Designing a nanobody against a DUF6455 protein

The starting design is a nanobody that sits with its CDR2 and CDR3 loops against the helices and loops of a DUF6455 domain-containing protein from Rhodobacterales. Every structure and binding outcome here is a computed prediction, and none comes from an assay.

Target sequence: MSGALNRMMSDFRRRQRVRHAMFDHLGIDITDEQAPAHFDELRDTLVACNRCNCTDTCARWIAQGHPGTPHFCRARTAFQKLELASAARPRLREAAE

Starting nanobody: EVQLVESGGGLVQAGDSLRLSCTASGRTSGIRASAWFRQAPGKEREFVSVIIWIIDTTDYADSVRGRFSISADSAKNTVYLQMNSLKPEDTAVYYCAVLLPRNLQGVNSPDRYDHWGQGTQVTVSS

Predicted structure:
């Protein structure tokens, strides 16, 4: 009983770490001001990654430095939208720099 | 700024093992990936191994896969490269590097890295 619960919590933590690594991988940086407009995408990545059966394959794909998201990713549309939202800030980046 | 110090290099015989260490100091909180590269005389710097810290996931160049192992100790800000079954072809200066940037695409390319150690010599005699 406690072993199964510990395994469940460990799996959840690893899935969320891989989700965060995918944010790093894609260069996703959603500011506090942007977050309300992208709650659906943020939620979709959380839900999909928490159900993912390919977590270790995704982690290896990130470590191999491949562009984009893996073909099997059920959250690929949500990640793509978040990536585009982060890239859309070039206007603010250009002005600041 | 981040400072990187490698240690553990030396002269060994073919078949021997060595363990390299790379300790980071300074502004280390942003480090996303740590990697080992090597450069043999007359050749370009080539990828050896990488670890993605948050997921503790590794990758290796084909030439060292199965013989070398990268690991990390976050408490010490240190990355290790365990090199087993060394060959004369492994002779090179080994460099550690860390990646702080916005994305991890291309972590196996030396062009992505801004922060490097001075290198440590590994010489494998036959």
């Amino acid at each position: 009983m406690s072993g199964a619960l510990n395994r469940m919590m460990s799996d959840f933590r690893r899935r969320q770490r891989v989700r965060h690594a995918m944010f790093d991988h894609l260069g996703i940086d959603i500011t506090d001001e942007q977050a309300p407009a992208h709650f659906d995408e943020l939620r979709d990545t959380l839900v999909a990654c928490n159900r993912c059966n390919c977590t270790d394959t995704c982690a290896r794909w990130i470590a191999q430095g491949h562009p984009g998201t893996p073909h099997f990713c059920r959250a690929r549309t949500a990640f793509q939208k978040l990536e585009l939202a982060s890239a859309a800030r070039p206007r603010l980046r250009e002005a600041a720099e | 700024e981040v400072q990187l110090v490698e240690s553990g290099g030396g002269l060994v015989q073919a078949g021997d093992s060595l363990r390299l260490s790379c300790t980071a100091s300074g502004r280390t909180s942003g480090i996303r990936a740590s990697a080992w590269f090597r450069q043999a005389p007359g050749k370009e710097r080539e990828f050896v191994s990488v670890i993605i810290w948050i997921i503790d996931t590794t990758d290796y160049a084909d030439s060292v896969r199965g013989r070398f192992s990268i690991s990390a100790d976050s408490a010490k800000n240190t990355v290790y490269l365990q090199m087993n079954s060394l060959k004369p072809e492994d002779t090179a200066v080994y460099y550690c590097a860390v990646l702080l940037p916005r994305n991890l695409q291309g972590v196996n390319s030396p062009d992505r890295y801004d922060h490097w150690g001075q290198g440590t010599q590994v010489t494998v005699s036959s």

Numbering runs sequentially along each chain, without an antibody scheme. In CDR2, the binder's Ile54 and Ile55 lie against target helices around Arg17 and Ala21, while its Ile52, Thr57 and Asp59 cover the target's Ala59, Arg60, Ala63 and Gln64. CDR3 residues Leu104 to Gly106 hydrogen-bond to the target backbone at His25 and Gly65. From CDR1, Arg32 forms a salt bridge with the target's Asp24. Each candidate is compared with the template, the best design so far.

1. What happens with T58E and D59G in CDR2 and L104P in CDR3? The combination is predicted to be very harmful, and no reliable pose emerges. The binder's Leu104 shares a backbone hydrogen bond with the target's His25, which proline, lacking an amide hydrogen, may disrupt. Glycine also removes the side chain resting on target Ala63 and Gln64, so the cause is uncertain.

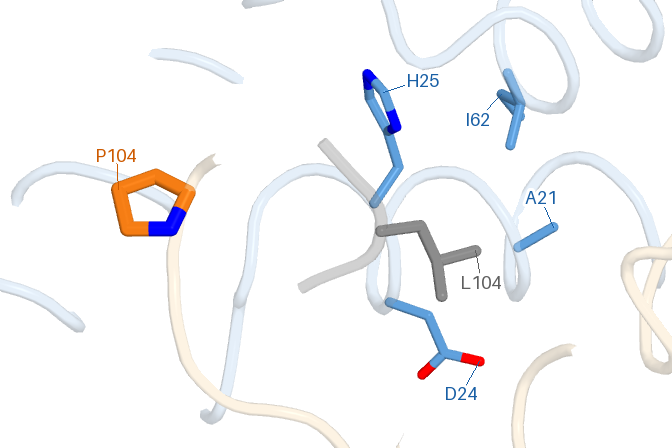
L104P, laid onto the earlier pose near target Asp24 and His25, with the old side chain gray, the new one orange and target residues blue. These views use one predicted model apiece and draw its polar contacts as dashes; the text counts only contacts that most of the models share.

2. How do R32K, T58A and L104Y fare, one in each CDR? Together they are computed to be favorable, and the candidate becomes the template. The binder's Lys32 keeps the salt bridge, and position 58 stays peripheral. Its Tyr104 gives up leucine's backbone bond but reaches beyond target Asp24 and His25 to Ala21 and Ile62. That broader packing may help, though no change is isolated.

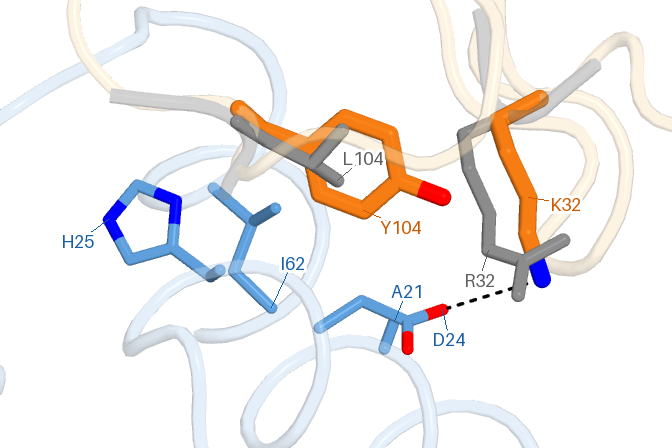
L104Y and R32K with target Ala21, Asp24, His25 and Ile62.

3. What about I54L and I55L, with N103D in CDR3? This set is predicted to be harmful. The binder's Leu54 trades a backbone bond with target Arg17 for packing on His20 and Ala21, and its Leu55 keeps isoleucine's partners. Binder position 103 loses its packing on target His25 and brings a negative charge near Asp24, a possible source of repulsion.

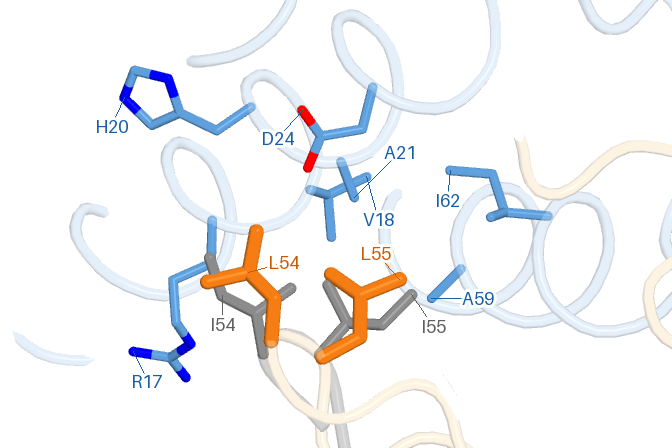
I55L and I54L among target Arg17, Val18, His20, Ala21 and Ile62.

4. Where do I55S, Y104I and V107Y lead? The result is computed to be strongly unfavorable, with no dependable pose. The binder's Ile55 nestles among target Val18, Ala21, Ala59 and Ile62, a nonpolar patch that small, polar serine would cover poorly. Losing the ring at 104 or adding one at 107 could also contribute.

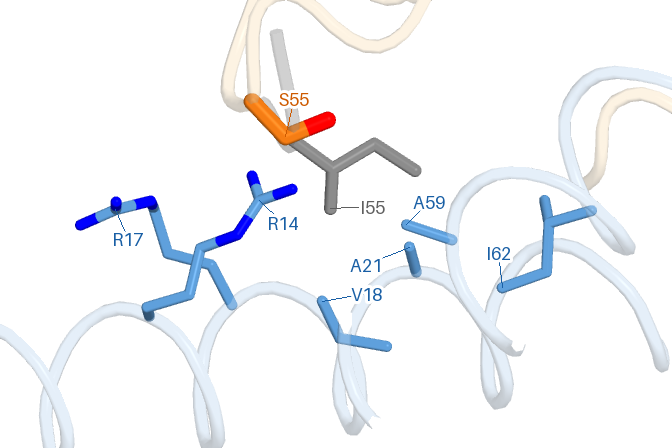
I55S laid onto the earlier pose, near target Val18, Ala21, Ala59 and Ile62.

5. And T57D, Y104F and N108L? These are predicted to be very harmful, leaving the pose unresolved. Phenylalanine removes only the hydroxyl of the binder's Tyr104, and its Asn108 is marginal. Aspartate puts a charge where binder Thr57 packs on target Ala59 and Arg60, which may be costly despite the nearby arginine.

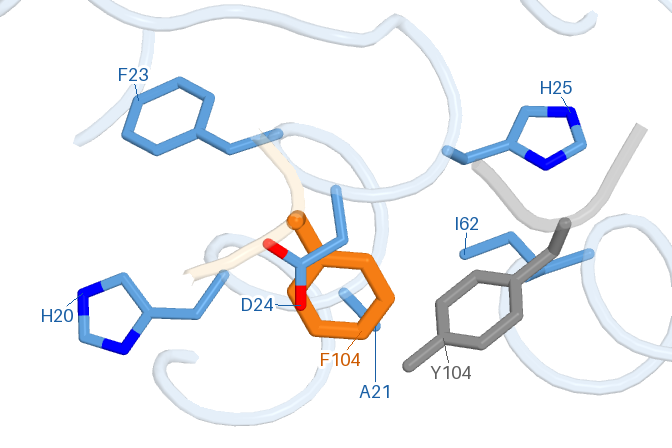
Y104F laid onto the earlier pose, near target Ala21, Asp24, His25 and Ile62.

6. What follows from D59T, N103R and Y104R? A large unfavorable effect is computed, and the binder finds no convincing placement. Arginine might seem suited to target Asp24, but binder Tyr104 also covers nonpolar Ala21 and Ile62. The packing of binder Asp59 and Asn103 is at stake too, so the blame cannot be assigned.

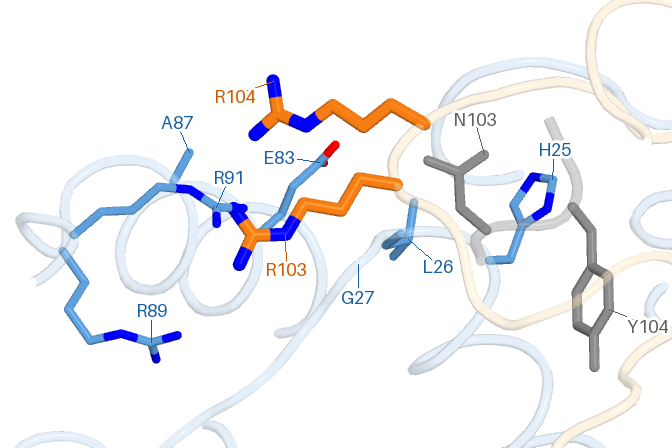
Y104R and N103R laid onto the earlier pose, with target His25, Leu26, Gly27 and Glu83.

7. Suppose I54L comes with P101A in CDR3? The pair is predicted to be helpful and becomes the template. The binder's Leu54 again extends from target Arg17 to His20 and Ala21, while position 101 has no lasting contact before or after. Wider helix coverage is a plausible reason, though alanine could act through loop shape. Candidate 3's setback thus probably involves its other changes.

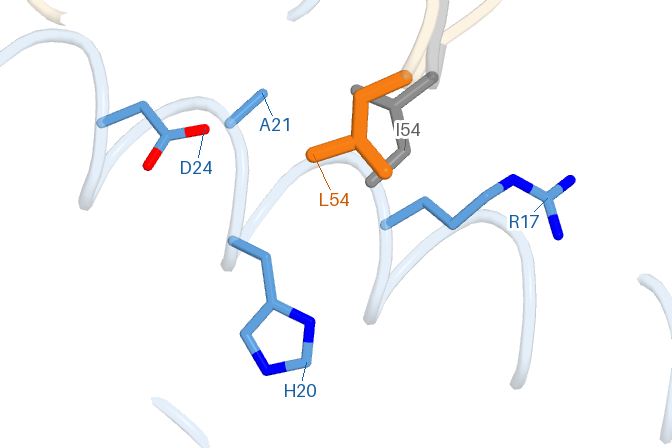
I54L against target Arg17, His20, Ala21 and Asp24.

8. What do N103V and N108Q do in CDR3? They are predicted to be harmless, without a gain, so the template stays. The binder's Gln108 bonds to the backbone of target Ala63 and packs on Gln64, and its Arg102 gains a salt bridge with target Asp29. Binder Val103 remains marginal and Asp59 loses target Gln64, which may offset the additions.

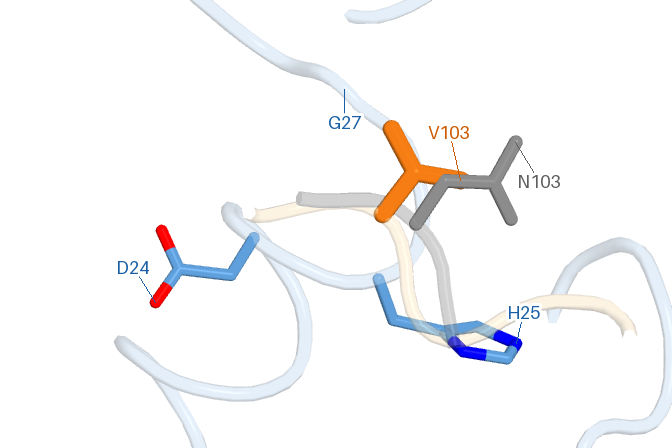
N103V near target Asp24, His25 and Gly27.

9. How about L100F, V107I and P110R, all in CDR3? The computed effect is neutral, and none is kept. Binder positions 100 and 110 stay off the target, and Ile107, like valine, only grazes the region around target Gly65. Target Ile62 merely exchanges the binder's Ile55 for its Ile52.

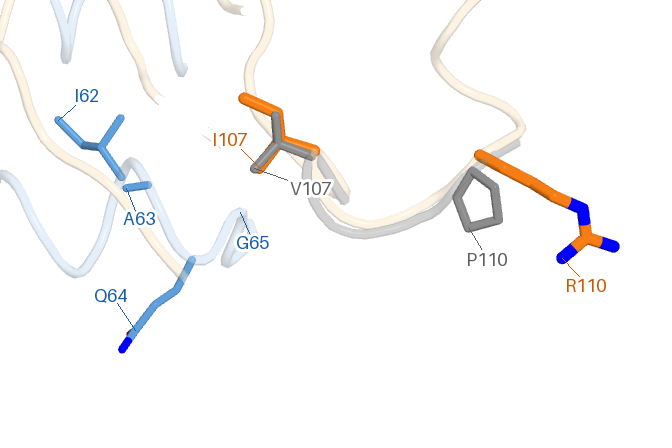
V107I and P110R, with target Ile62 through Gly65.

10. What if A58T and Y104L restore two starting residues? The reversal is predicted to be harmless, and the template stands. Binder position 58 remains peripheral. Its Leu104 loses target Ile62 but forms backbone bonds with Asp24 and His25, while binder Arg102 and Gln105 gain backbone bonds too. Hydrogen bonding apparently can substitute for the ring's reach.

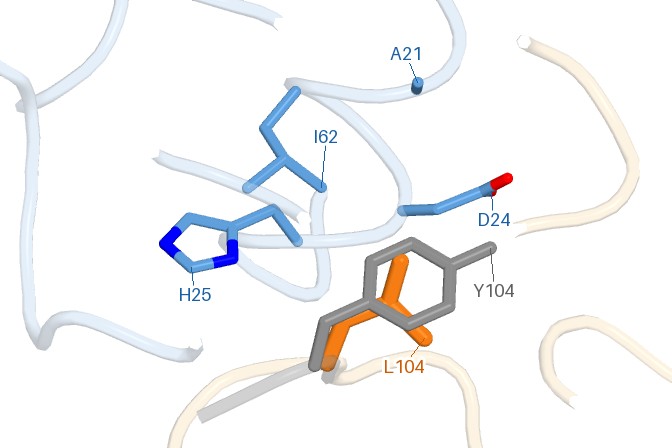
Y104L beside target Ala21, Asp24, His25 and Ile62.

11. What comes of T57W, Q105I and N108T? They are computed to be highly unfavorable, yielding no trustworthy pose. In the template, binder Thr57 hydrogen-bonds to target Arg14 and packs on Ala59 and Arg60, where tryptophan may be too bulky. Replacing binder Gln105, which lies on target Pro67, is another possible cause.

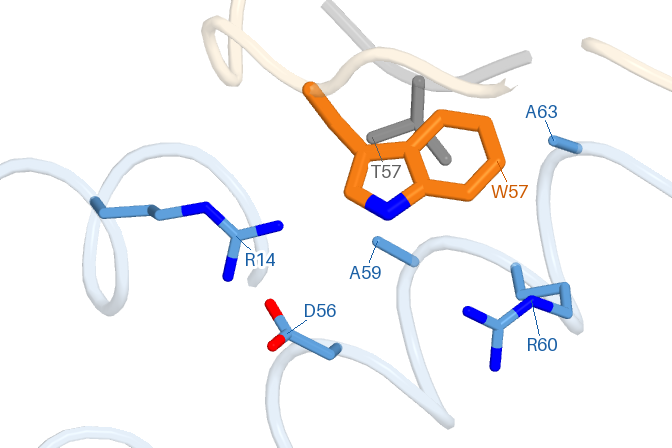
T57W near target Arg14, Ala59, Arg60 and Ala63.

12. How does the binder respond to L54V, R102G and N108D? The prediction is that they are harmful. Its shorter Val54 gains a backbone bond to target Arg17 but leaves His20 and Ala21. Its Gly102 gives up packing on target Asp24 and a bond to Ile28's backbone, and Asp108 makes no steady contact. Reduced coverage by both loops probably matters.

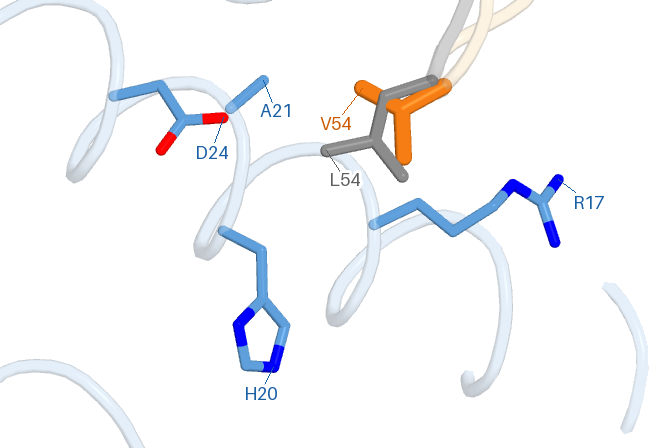
L54V beside target Arg17, His20, Ala21 and Asp24.

13. And L54N, A58N and N108L? This trio is computed to be unfavorable. The binder's polar Asn54 only brushes target Arg17, abandoning His20 and Ala21, and its Asn58 stays marginal. Binder Leu108 picks up target Gln64 as Asp59 loses it. The pattern suggests that position 54 benefits from leucine's nonpolar reach.

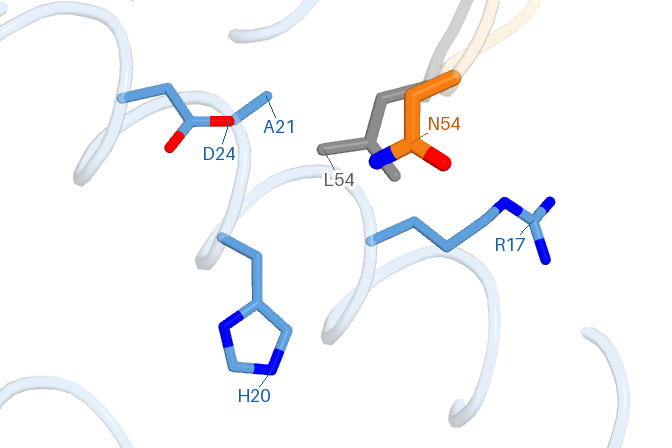
L54N near target Arg17, His20, Ala21 and Asp24.

14. What is the effect of D56L, N103H and Y104M? They are predicted to be harmless but no improvement, and are set aside. Binder positions 56 and 103 touch little either way. Its Met104 behaves like leucine, losing target Ile62 while packing on Asp24 and His25 and bonding to their backbone, so a ring seems dispensable.

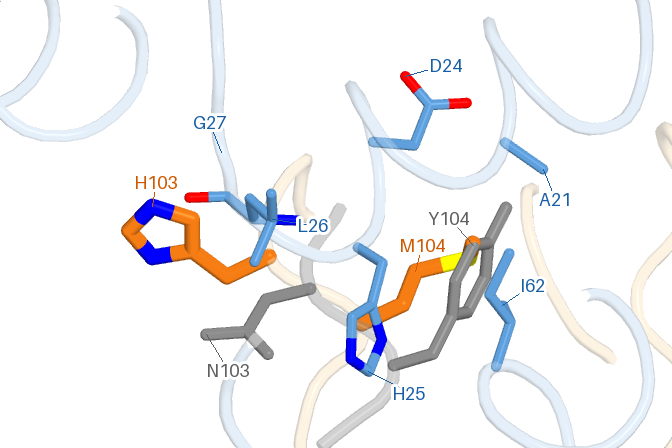
Y104M and N103H with target Asp24, His25, Gly27 and Ile62.

15. Now what of T57E, N103H and V107Q? A strongly harmful effect is predicted, with no settled pose. His103 was tolerated in the previous candidate, so suspicion falls on the others. Glutamate may fit poorly where binder Thr57 meets target Ala59 and Arg60, and glutamine replaces a nonpolar residue at the edge of target Ile62.

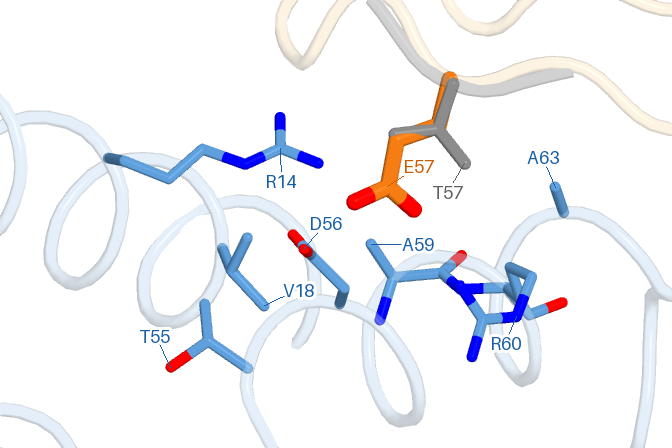
T57E laid onto the earlier pose, near target Arg14, Ala59 and Arg60.

16. How do I55W and D59N, both in CDR2, turn out? The pair is computed to be very unfavorable, and the pose becomes unreliable. Tryptophan may overfill the space binder Ile55 occupies between target Val18, Ala21 and Ile62. Asparagine nearly preserves the shape of binder Asp59 but removes its charge, and cannot be cleared.

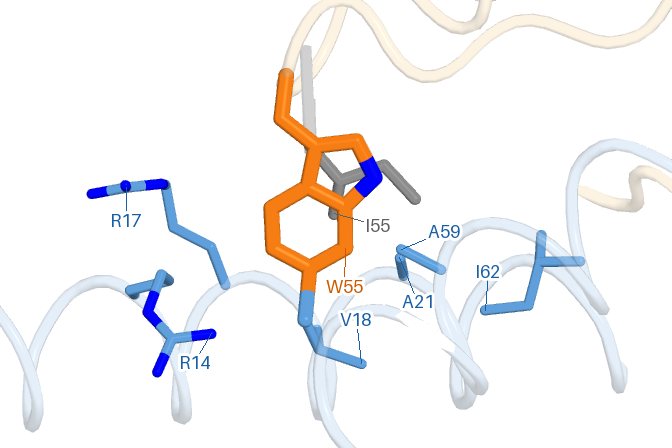
I55W among target Val18, Ala21, Ala59 and Ile62.

17. What do I52L, T57M and D59L bring to CDR2? They are predicted to be severely harmful, and the pose shifts. The binder's Leu52 loses target Ala63, its Met57 loses the hydrogen bond to target Arg14, and its Leu59 moves from target Ala63 and Gln64 to Arg60. Binder Leu54 leaves its helix, and binder Arg65 approaches the like-charged target Arg60. New CDR3 bonds to target Asp24 apparently cannot compensate.

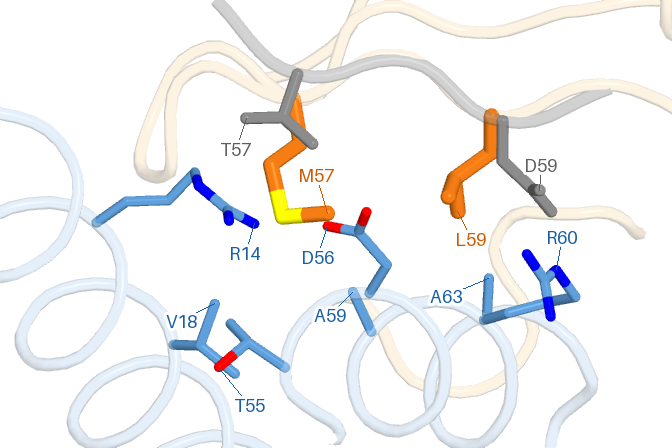
T57M and D59L, with the old binder laid onto the new pose, near target Arg14, Ala59, Arg60 and Ala63.

18. What happens in CDR3 with N103T, V107I and S109R? The combination is computed to be favorable and becomes the template. The binder's Thr103 bonds to the backbone of target His25, which asparagine only brushed. Its Ile107 now packs on target Gly65, while Arg109, like serine, stays clear. V107I brought no gain in candidate 9, so the new bond may matter, though the credit remains shared.

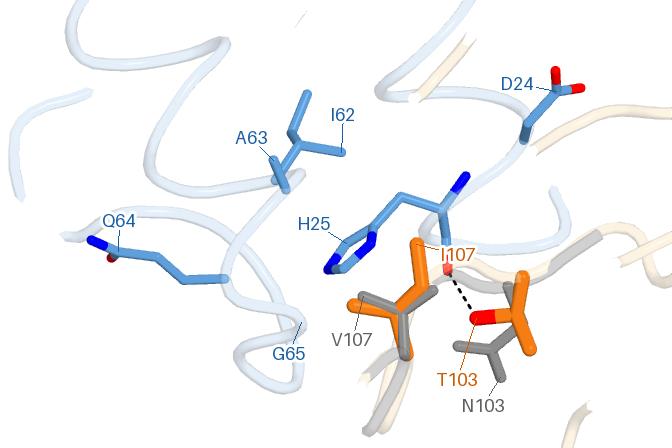
V107I and N103T with target Asp24, His25, Ile62 and Gly65.

19. What about K32R in CDR1, with D111S and R112L in CDR3? These are predicted to be harmless, with no advantage, and the template is retained. The binder's Arg32 makes the same salt bridge to target Asp24 as lysine, and positions 111 and 112 make no steady contact.

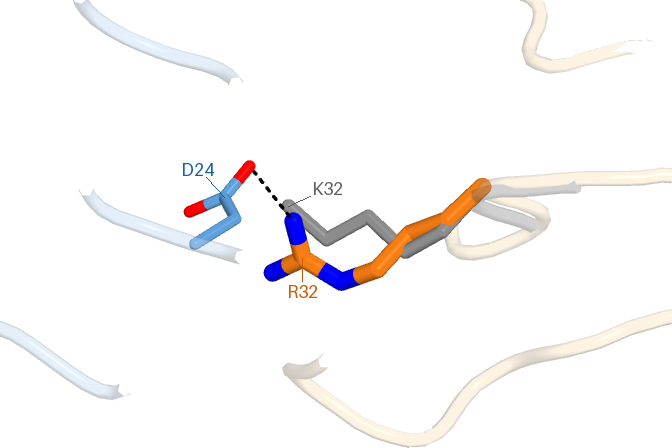
K32R beside target Asp24.

The best design is candidate 18, carrying R32K, I54L, T58A, P101A, N103T, L104Y, V107I and S109R. It has a confidently modelled interface and is predicted to be far better than the start.

Final nanobody: EVQLVESGGGLVQAGDSLRLSCTASGRTSGIKASAWFRQAPGKEREFVSVIIWLIDTADYADSVRGRFSISADSAKNTVYLQMNSLKPEDTAVYYCAVLLARTYQGINRPDRYDHWGQGTQVTVSS

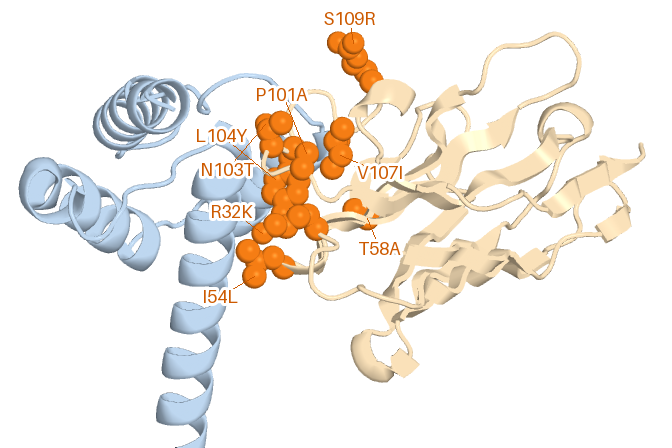
The final complex, with the target pale blue, the binder pale orange and side chains that differ from the start as orange spheres.

What does this target want? The predictions favor medium-sized nonpolar side chains in the binder's CDR2: Leu54 across target Arg17, His20 and Ala21, Ile55 against Val18 and Ala21, and Ile52 on Ile62 and Ala63. They favor keeping binder Thr57 and Asp59, since every candidate replacing either fares much worse, although always alongside other changes. Either lysine or arginine at binder position 32 pairs with target Asp24.

In CDR3, the predictions favor hydrogen bonds to the target backbone from Arg102, Thr103, Gln105 and Gly106, with Ile107 resting on target Gly65. Tyrosine, leucine or methionine at binder position 104 can cover target Asp24 and His25, whereas proline, isoleucine, phenylalanine and arginine there appear only in candidates that lose the pose. With the same caution about combined changes, the predictions argue against shorter or polar residues at 54, very small or bulky ones at 55, and large or acidic ones at 57.